# Interface changes in a minibinder against a Brassicaceae MATH domain-containing protein

The surface covered by the binder was a largely helical patch of a MATH domain-containing protein from Brassicaceae, where aromatic and aliphatic side chains lay among several lysines. The binder was a 75-residue minibinder with three helices. All structures and effects on binding were computed with a model, and none was measured.

Target sequence: MGNQMETHNTENVNDFIVDLSHVKLVNWIFKTHPETAVKVKLQNQQLRTTCMNLLVGIIQKLYHKPLHDLSESELSKVSEDLSDLTKVGFDLQWLSSKLGKVCLDRKNHHASEARIGEIEQQVKKLEVMRSDLKADLEEEKTKLKRL

Starting binder sequence: SSAENLTEAEKAEARLLAYILMDEMEDQGYEIDPDVEGFDETVLELAAQASDNDEFVEYVKNFIREYAEERKAAQ

A model of the two together, with the target as the first chain:
Amino acid sequence: MGNQMETHNTENVNDFIVDLSHVKLVNWIFKTHPETAVKVKLQNQQLRTTCMNLLVGIIQKLYHKPLHDLSESELSKVSEDLSDLTKVGFDLQWLSSKLGKVCLDRKNHHASEARIGEIEQQVKKLEVMRSDLKADLEEEKTKLKRL
Amino acid sequence: SSAENLTEAEKAEARLLAYILMDEMEDQGYEIDPDVEGFDETVLELAAQASDNDEFVEYVKNFIREYAEERKAAQ
Repeated sequence: MGNQMETHNTENVNDFIVDLSHVKLVNWIFKTHPETAVKVKLQNQQLRTTCMNLLVGIIQKLYHKPLHDLSESELSKVSEDLSDLTKVGFDLQWLSSKLGKVCLDRKNHHASEARIGEIEQQVKKLEVMRSDLKADLEEEKTKLKRL
Repeated sequence: SSAENLTEAEKAEARLLAYILMDEMEDQGYEIDPDVEGFDETVLELAAQASDNDEFVEYVKNFIREYAEERKAAQ
């Protein structure tokens, strides 16, 4: 260890130069989805690094909790980036499938929020009706008591 | 070692991997509560304990599996 400053913060993983903060994830990807980069023919290391960073970014977005926080523009961007990486040779069906699940989850969450709002309005309406009926009942009780 | 010795980048990576593993196990049919209290803290402790990534992955899978069994028994 010759000096205080680290001059190297990357590692070679399957011929991709990967930042140390992503090495465990990228190793996991290649172990679990070994088909991912088999057809990638890029030889330029800068382009390979850029593509891998883009892939990591997609994964970060698709597995971020809560998934329904992603905007329409973010989901569209992910879809475009997946398409671009596929054209370069990445086999990313496992992420395309996850994107579909994220989109469905977001839709379902949005529909549930809308339904909750509808139910809350119905509850308010019923509370008014209950109050009115209670007043009517007390009025009749008063009338009956005088008879 | 403790989770306090992990950099913020290491913590983020560990949490991301754990969320991926949780999603995969849910797809396999494990009943998992996405709002597991203490999950993030436990994941970071497991990351600090593991000697390599394979060991970390197995620790997290075991934790998720045990949690799902406890939740099922409480129903």

Helix 1 of the binder ran from target residues Ser21 to Leu25, past Trp28 and Tyr63, to Lys98 and Lys101. The loop after binder helix 2 and the start of helix 3 met target Lys24 and Lys31. Each mutant was made from, and compared with, the best design up to that point, termed the baseline.

## Helix 1 and the loop beside target Lys24

The first mutant combined Ile20Met, Asp23His and Asn53Ser. Ile20 had rested against target Trp28, Ile59 and Tyr63, Asp23 had touched target Tyr63 and paired with Lys98, and Asn53 had hydrogen-bonded to the backbone of target Lys24. Incorporating these changes was predicted to reduce affinity. Met20 kept the old contacts and reached target Trp94, and His23 touched target Tyr63 and Leu67, but the salt bridge and the hydrogen bond disappeared. The polar losses may have outweighed the added packing.

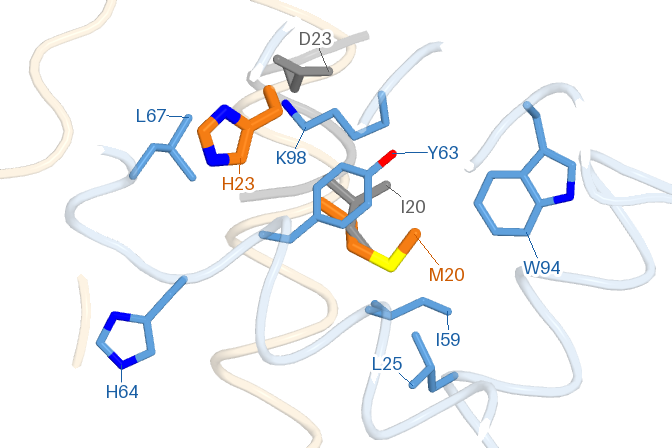
Ile20Met and Asp23His near target Ile59, Tyr63, Leu67, Trp94 and Lys98, with old side chains in gray, new ones in orange and target residues in blue. Throughout, dashed lines are the polar contacts of just the one model drawn; the text counts only contacts that most of the models share.

Tyr19Phe, Gln49Glu and Asn53Asp replaced a tyrosine lying against target Lys65, a glutamine with no lasting contact, and the asparagine bonded to target Lys24. This variant was predicted to be a stronger binder and became the baseline. Phe19 still met target Lys65, Glu49 grazed target Lys31 and Thr32, and Asp53 only brushed target Lys24. Binder Glu10 gained a salt bridge to that lysine, while binder Asp54 lost its bridge to target Lys31. Extra negative charge plausibly suited this lysine-rich surface, although no single change could be credited.

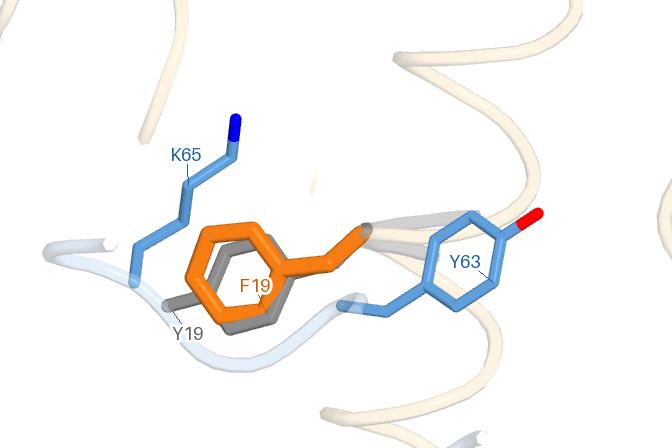
Tyr19Phe beside target Tyr63 and Lys65.

The next mutant carried Glu10Asn, Glu13Tyr, Leu16His and Glu49Tyr. Glu10 and Glu49 had made the contacts just described, Leu16 had touched target Gln60, and Glu13 had hydrogen-bonded to the backbone of target Val23, Lys24 and Leu25. With these changes, the modelled complex appeared far less stable than the baseline. The binder could not be placed reliably, so its new contacts were unknown. One likely cost was the Glu13 carboxylate, a group well suited to the exposed backbone amides at the start of a helix.

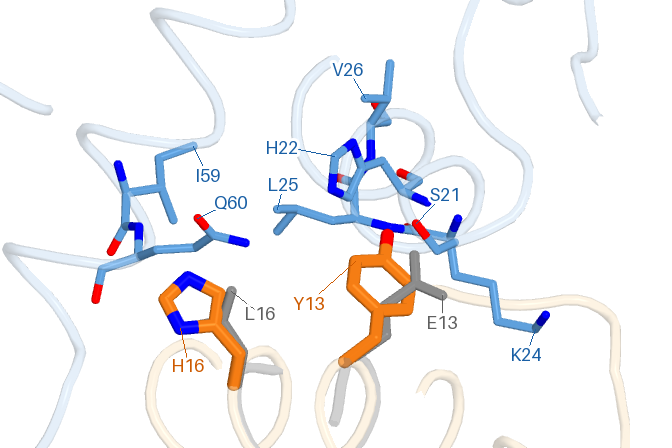
Glu13Tyr and Leu16His, laid onto the earlier pose, near target Ser21, His22, Lys24, Leu25 and Gln60.

## Helix 2 and the outer positions

Leu21Met and Glu49Val altered two marginal contacts, the former with target Trp28 and the latter with target Lys31 and Thr32. The predictions suggested that the pair might leave the binder about as potent as the baseline, and it was not retained. Both new side chains settled against target Trp28, and the Val49 backbone hydrogen-bonded to target Lys31. The contacts did not explain the absence of a gain.

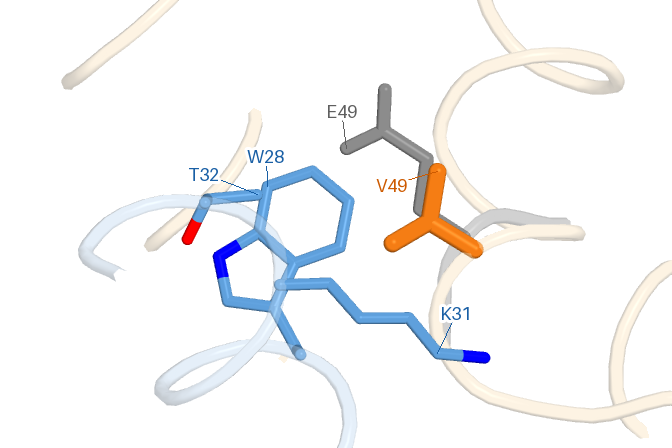
Glu49Val beside target Trp28, Lys31 and Thr32.

Ala50Val and Ser51Gly lay where helix 2 gave way to the loop, and the old residues had touched target Trp28 and Lys24, respectively. Incorporating both was predicted to boost affinity, and they were carried forward. Val50 made only glancing contact with those residues and Gly51 had no steady partner. Binder Leu17, however, now reached target Lys24 and Leu25, and binder Asp53 closed against that lysine as Glu10 lost its bridge to it. A more flexible loop may have let neighbouring residues seat better.

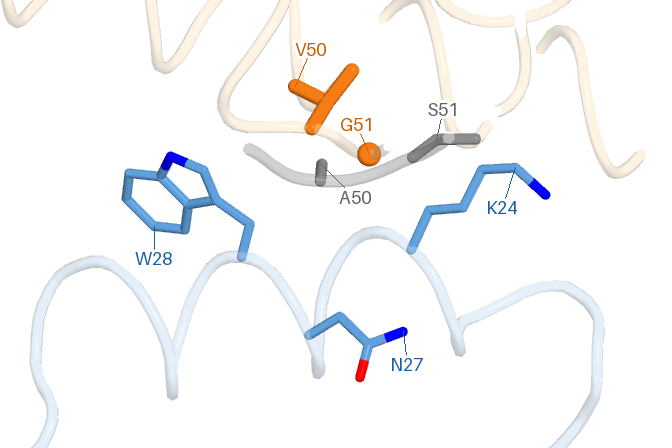
Ala50Val and Ser51Gly near target Lys24, Asn27 and Trp28.

Glu45Lys in helix 2 and Ala73Glu in helix 3 changed residues that had no persistent contact with the target. The variant was essentially no different from the baseline in computed binding and was set aside. Neither new side chain engaged the target, so these charges were probably too remote to matter.

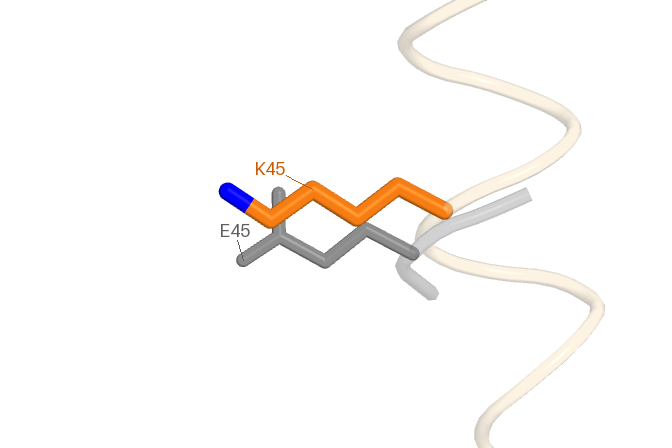
Glu45Lys, with no target residue close enough to be drawn.

Leu46Phe and Lys61Glu likewise replaced residues outside the interface, in helices 2 and 3. Carrying them, the modelled complex appeared about as stable as the baseline, which was kept. Both positions remained clear of the target, the likely reason for their tolerance.

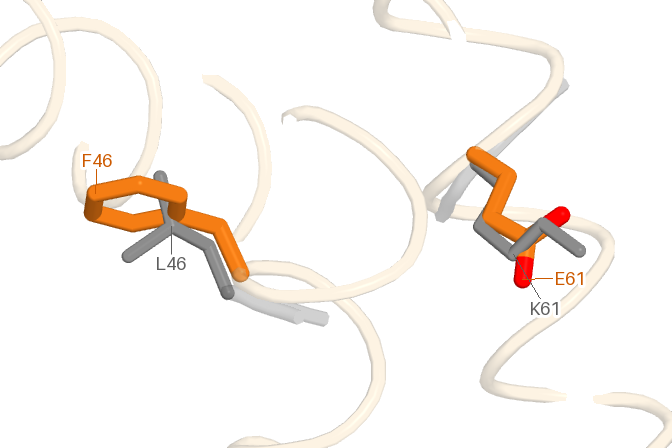
Leu46Phe and Lys61Glu, with no target residue within drawing distance.

## The face toward target Lys24 and Trp28, and its periphery

Glu13Met, Leu17Trp and Val50Glu were introduced together. Glu13 had bonded to the target backbone, Leu17 had lain against target Lys24, Leu25 and Trp28, and Val50 had skimmed target Lys24 and Trp28. The changes were expected to render the binder far less potent than the baseline. Met13 touched only target His22, Trp17 lost target Leu25, and Glu50 found no partner. The salt bridges from binder Asp27 and Asp53 to target Lys101 and Lys24 also vanished. Methionine could not reproduce the glutamate's hydrogen bonds, and the bulky tryptophan may have shifted the helix.

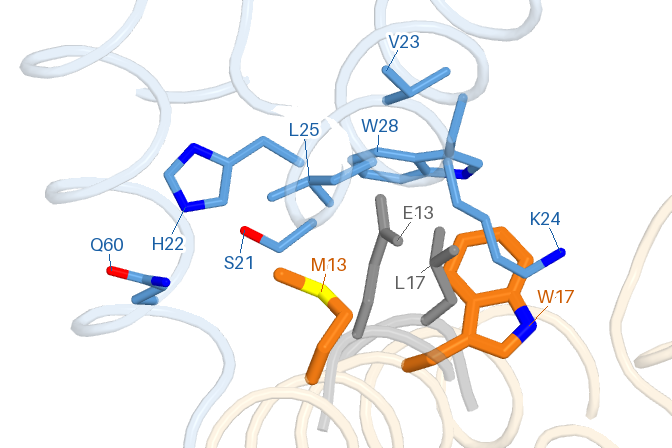
Glu13Met and Leu17Trp near target His22, Val23, Lys24, Leu25 and Trp28.

Glu13Gln and Val50Asp revisited the backbone-binding glutamate and the valine at the edge of target Lys24 and Trp28. This variant was predicted to be a weaker binder than the baseline. Gln13 preserved the backbone hydrogen bonds and added one to target Ser21, but Asp50 lay out of contact and binder Leu17 withdrew from target Lys24 and Leu25. A neutral amide may have been a poorer partner than a carboxylate, or an acid at position 50 may have disturbed the nearby packing.

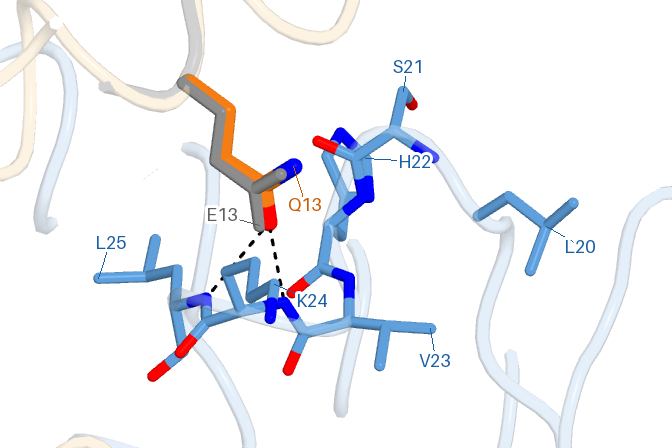
Glu13Gln beside target residues Leu20 to Leu25.

Gln28Glu, Leu44Ser, Leu46Phe and Glu69Arg were spread over all three binder helices, at positions without steady target contact. Carrying them, the modelled complex appeared more stable, and this mutant became the baseline. The new side chains also stayed off the target, yet binder Leu16 gained target Leu25, the binder Ala48 backbone bonded to target Lys31, and binder Glu49 hydrogen-bonded to target Trp28. An indirect adjustment of the helices was a possible cause, but the contacts did not reveal which change was responsible.

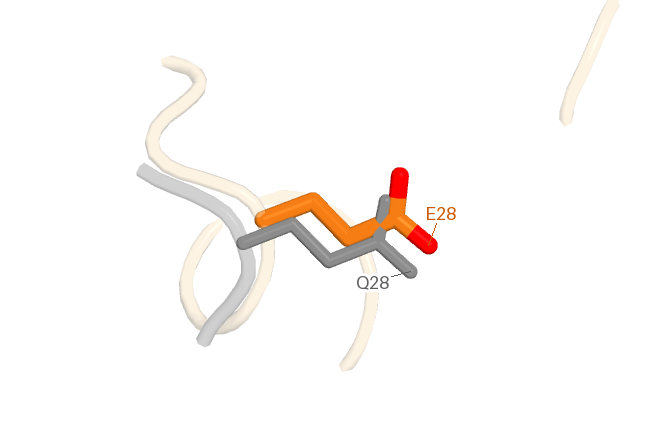
Binder change Gln28Glu, with no target residue near enough to be shown.

## The middle of helix 1 and the start of helix 3

Ile20Pro and Glu49Thr replaced the isoleucine against target Trp28 and Tyr63 and the glutamate that had bonded to target Trp28 and touched Thr32. The predictions indicated that the pair might render the binder less potent than the baseline. Pro20 still met both aromatic residues and Thr49 kept the hydrogen bond, but the recently gained contacts of binder Leu16 and Ala48 were lost. Proline, which lacks a backbone amide hydrogen, probably strained helix 1.

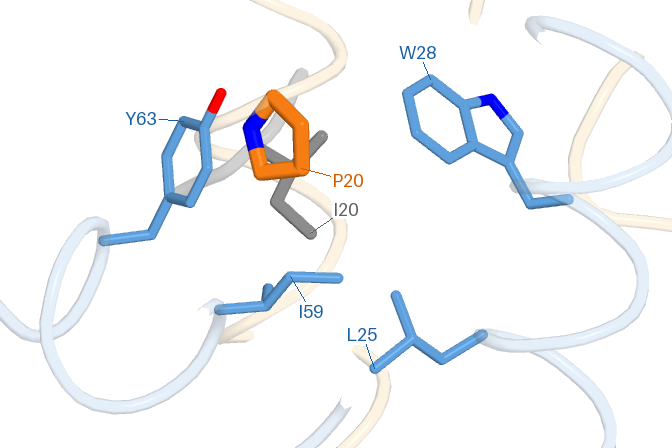
Ile20Pro among target Leu25, Trp28, Ile59 and Tyr63.

Another mutant combined Leu16Phe, Phe19Gly, Val50Tyr and Phe56Tyr. Leu16 had contacted target Leu25 and Gln60, Phe19 target Lys65, and Phe56 target Lys24, which Val50 also grazed. Incorporating the set was predicted to reduce affinity sharply. No dependable pose emerged from which to read contacts. Larger aromatic groups may have crowded the interface, while glycine removed a packing surface and could have loosened the helix.

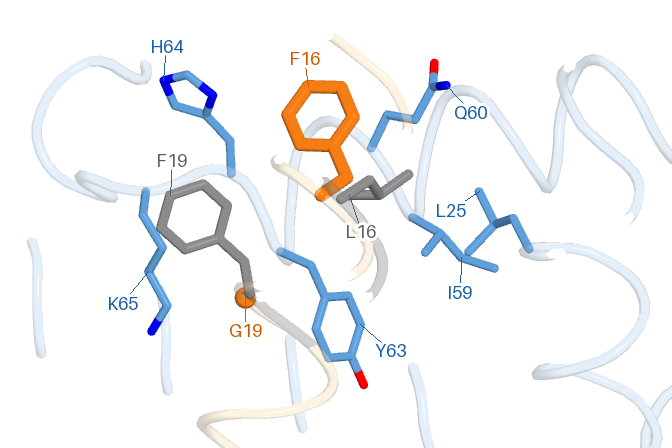
Leu16Phe and Phe19Gly near target Leu25, Gln60, Tyr63 and Lys65.

Leu16Ala and Leu17Val shortened the adjacent leucines that together had covered target Lys24, Leu25, Trp28 and Gln60. The variant was computed to be a far weaker binder than the baseline. Ala16 retained its partners, but Val17 reached only target Leu25, and the hydrogen bonds from binder Ala48 and Glu49 were lost. The smaller side chains presumably buried less hydrophobic surface.

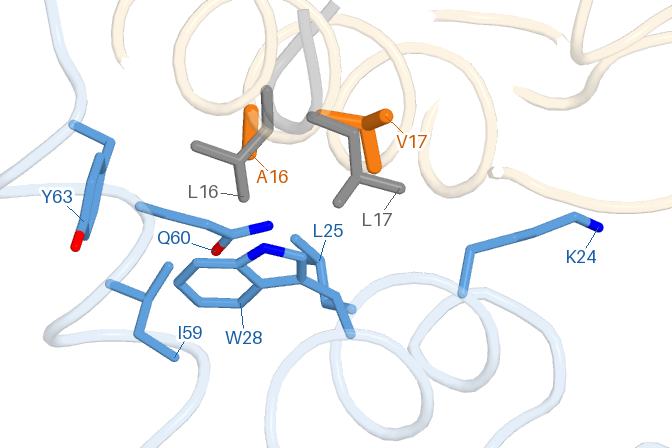
Leu16Ala and Leu17Val facing target Lys24, Leu25, Trp28 and Gln60.

Glu28Gln, Phe46Ile, Val50Ser and Asp53Phe followed. The first two positions had been out of contact, whereas Val50 had brushed target Lys24 and Asp53 had formed a salt bridge with it. With these changes, the modelled complex appeared much less stable than the baseline. Phe53 spread across target Lys24, Asn27, Trp28 and Lys31, but the charge pair was gone, as were the bonds from binder Ala48 and Glu49. The ring may have displaced helix 2, gaining broad contact at the expense of specific interactions.

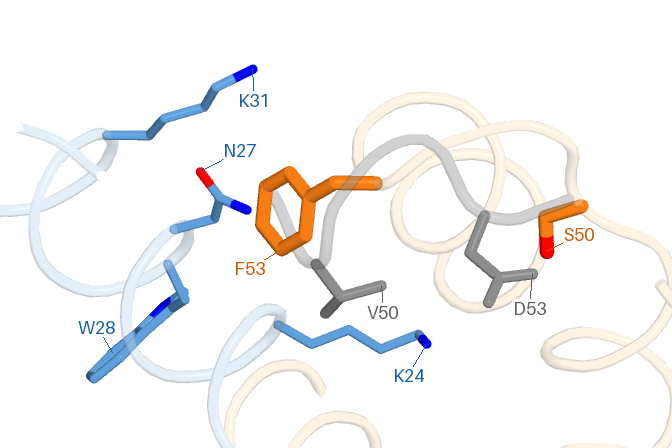
Asp53Phe and Val50Ser near target Lys24, Asn27, Trp28 and Lys31, with the old binder laid onto the new pose.

Leu16Ser, Leu17Ser and Phe56Glu substituted polar residues for the leucines over target Leu25 and its neighbours and for the phenylalanine against target Lys24. They were expected to render the binder far less potent than the baseline. Its position on the target became uncertain, consistent with the loss of a hydrophobic face, although damage to the binder's own fold was also possible.

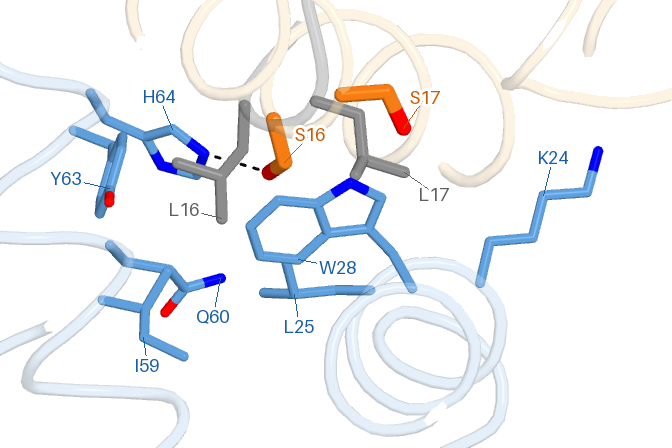
Leu16Ser and Leu17Ser near target Lys24, Leu25, Trp28 and Gln60.

Asp53Gln and Phe56Leu changed two residues that had lain against target Lys24, the aspartate also pairing with its charge. Incorporating them was predicted to lower affinity greatly, and no trustworthy bound arrangement was obtained. The lysine may have been held best by an acid at its tip and a ring along its aliphatic stem, but the two contributions were not separated.

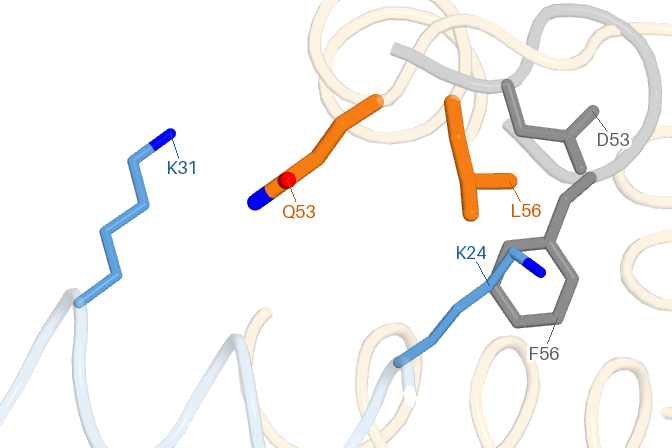
Asp53Gln and Phe56Leu, laid onto the earlier pose, beside target Lys24 and Lys31.

Ala48Glu, Phe56Tyr and Val57Pro altered the alanine whose backbone had bonded to target Lys31, the ring against target Lys24, and a valine outside the interface. This variant was predicted to bind more weakly than the baseline. Glu48 and Tyr56 preserved the old contacts and Pro57 made none, but binder Asp53 no longer lay against target Lys24. The proline or the added hydroxyl may have perturbed the start of helix 3 and the adjoining loop.

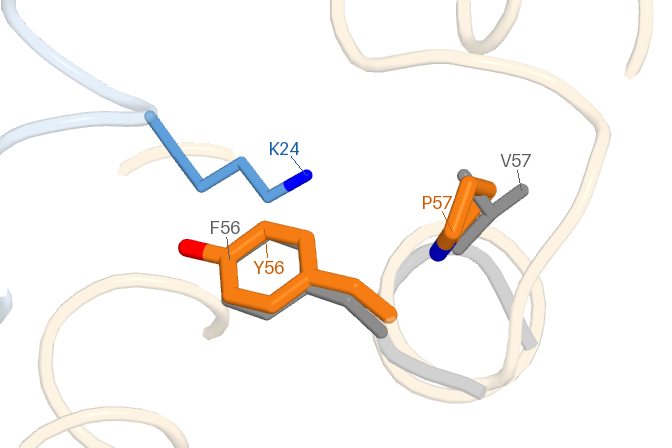
Phe56Tyr and Val57Pro near target Lys24.

## The interface as a whole

The best design was the baseline established by Gln28Glu, Leu44Ser, Leu46Phe and Glu69Arg, which also inherited Tyr19Phe, Gln49Glu, Asn53Asp, Ala50Val and Ser51Gly. It was predicted to bind far better than the starting design, and its interface was modelled with confidence.

Final binder sequence: SSAENLTEAEKAEARLLAFILMDEMEDEGYEIDPDVEGFDETVSEFAAEVGDDDEFVEYVKNFIREYARERKAAQ

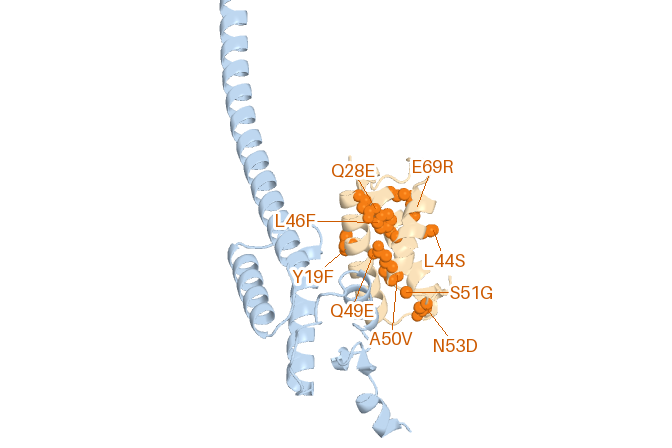
The whole final complex, with the target in pale blue, the binder in pale orange and side chains that differ from the start as orange spheres.

The predictions favored an interface carried mainly by helix 1, with glutamate at position 13 to engage the backbone of target Val23 to Leu25. Leucines at 16 and 17 and isoleucine at 20 covered target Leu25, Trp28 and Tyr63, and an aromatic ring at 19 lay against target Lys65. Around this hydrophobic centre, aspartates at 23, 27 and 53 paired with target Lys98, Lys101 and Lys24, respectively, and binder Phe56 also supported the last of these. Valine and glycine at 50 and 51 were favored as a pair. Binder Ala48 and Glu49 added hydrogen bonds to target Lys31 and Trp28, although an earlier baseline had tolerated valine at 49.

Because changes came in groups, these preferences remained inferences. The predictions disfavored mutants that replaced Glu13, made the paired leucines smaller, bulkier or polar, removed the acid at 23 or 53, or put proline or glycine within the contacting stretches of helices 1 and 3. Additional contacts alone did not ensure better predicted binding, and the favored designs kept both the aliphatic centre and the acidic partners of the target's lysines.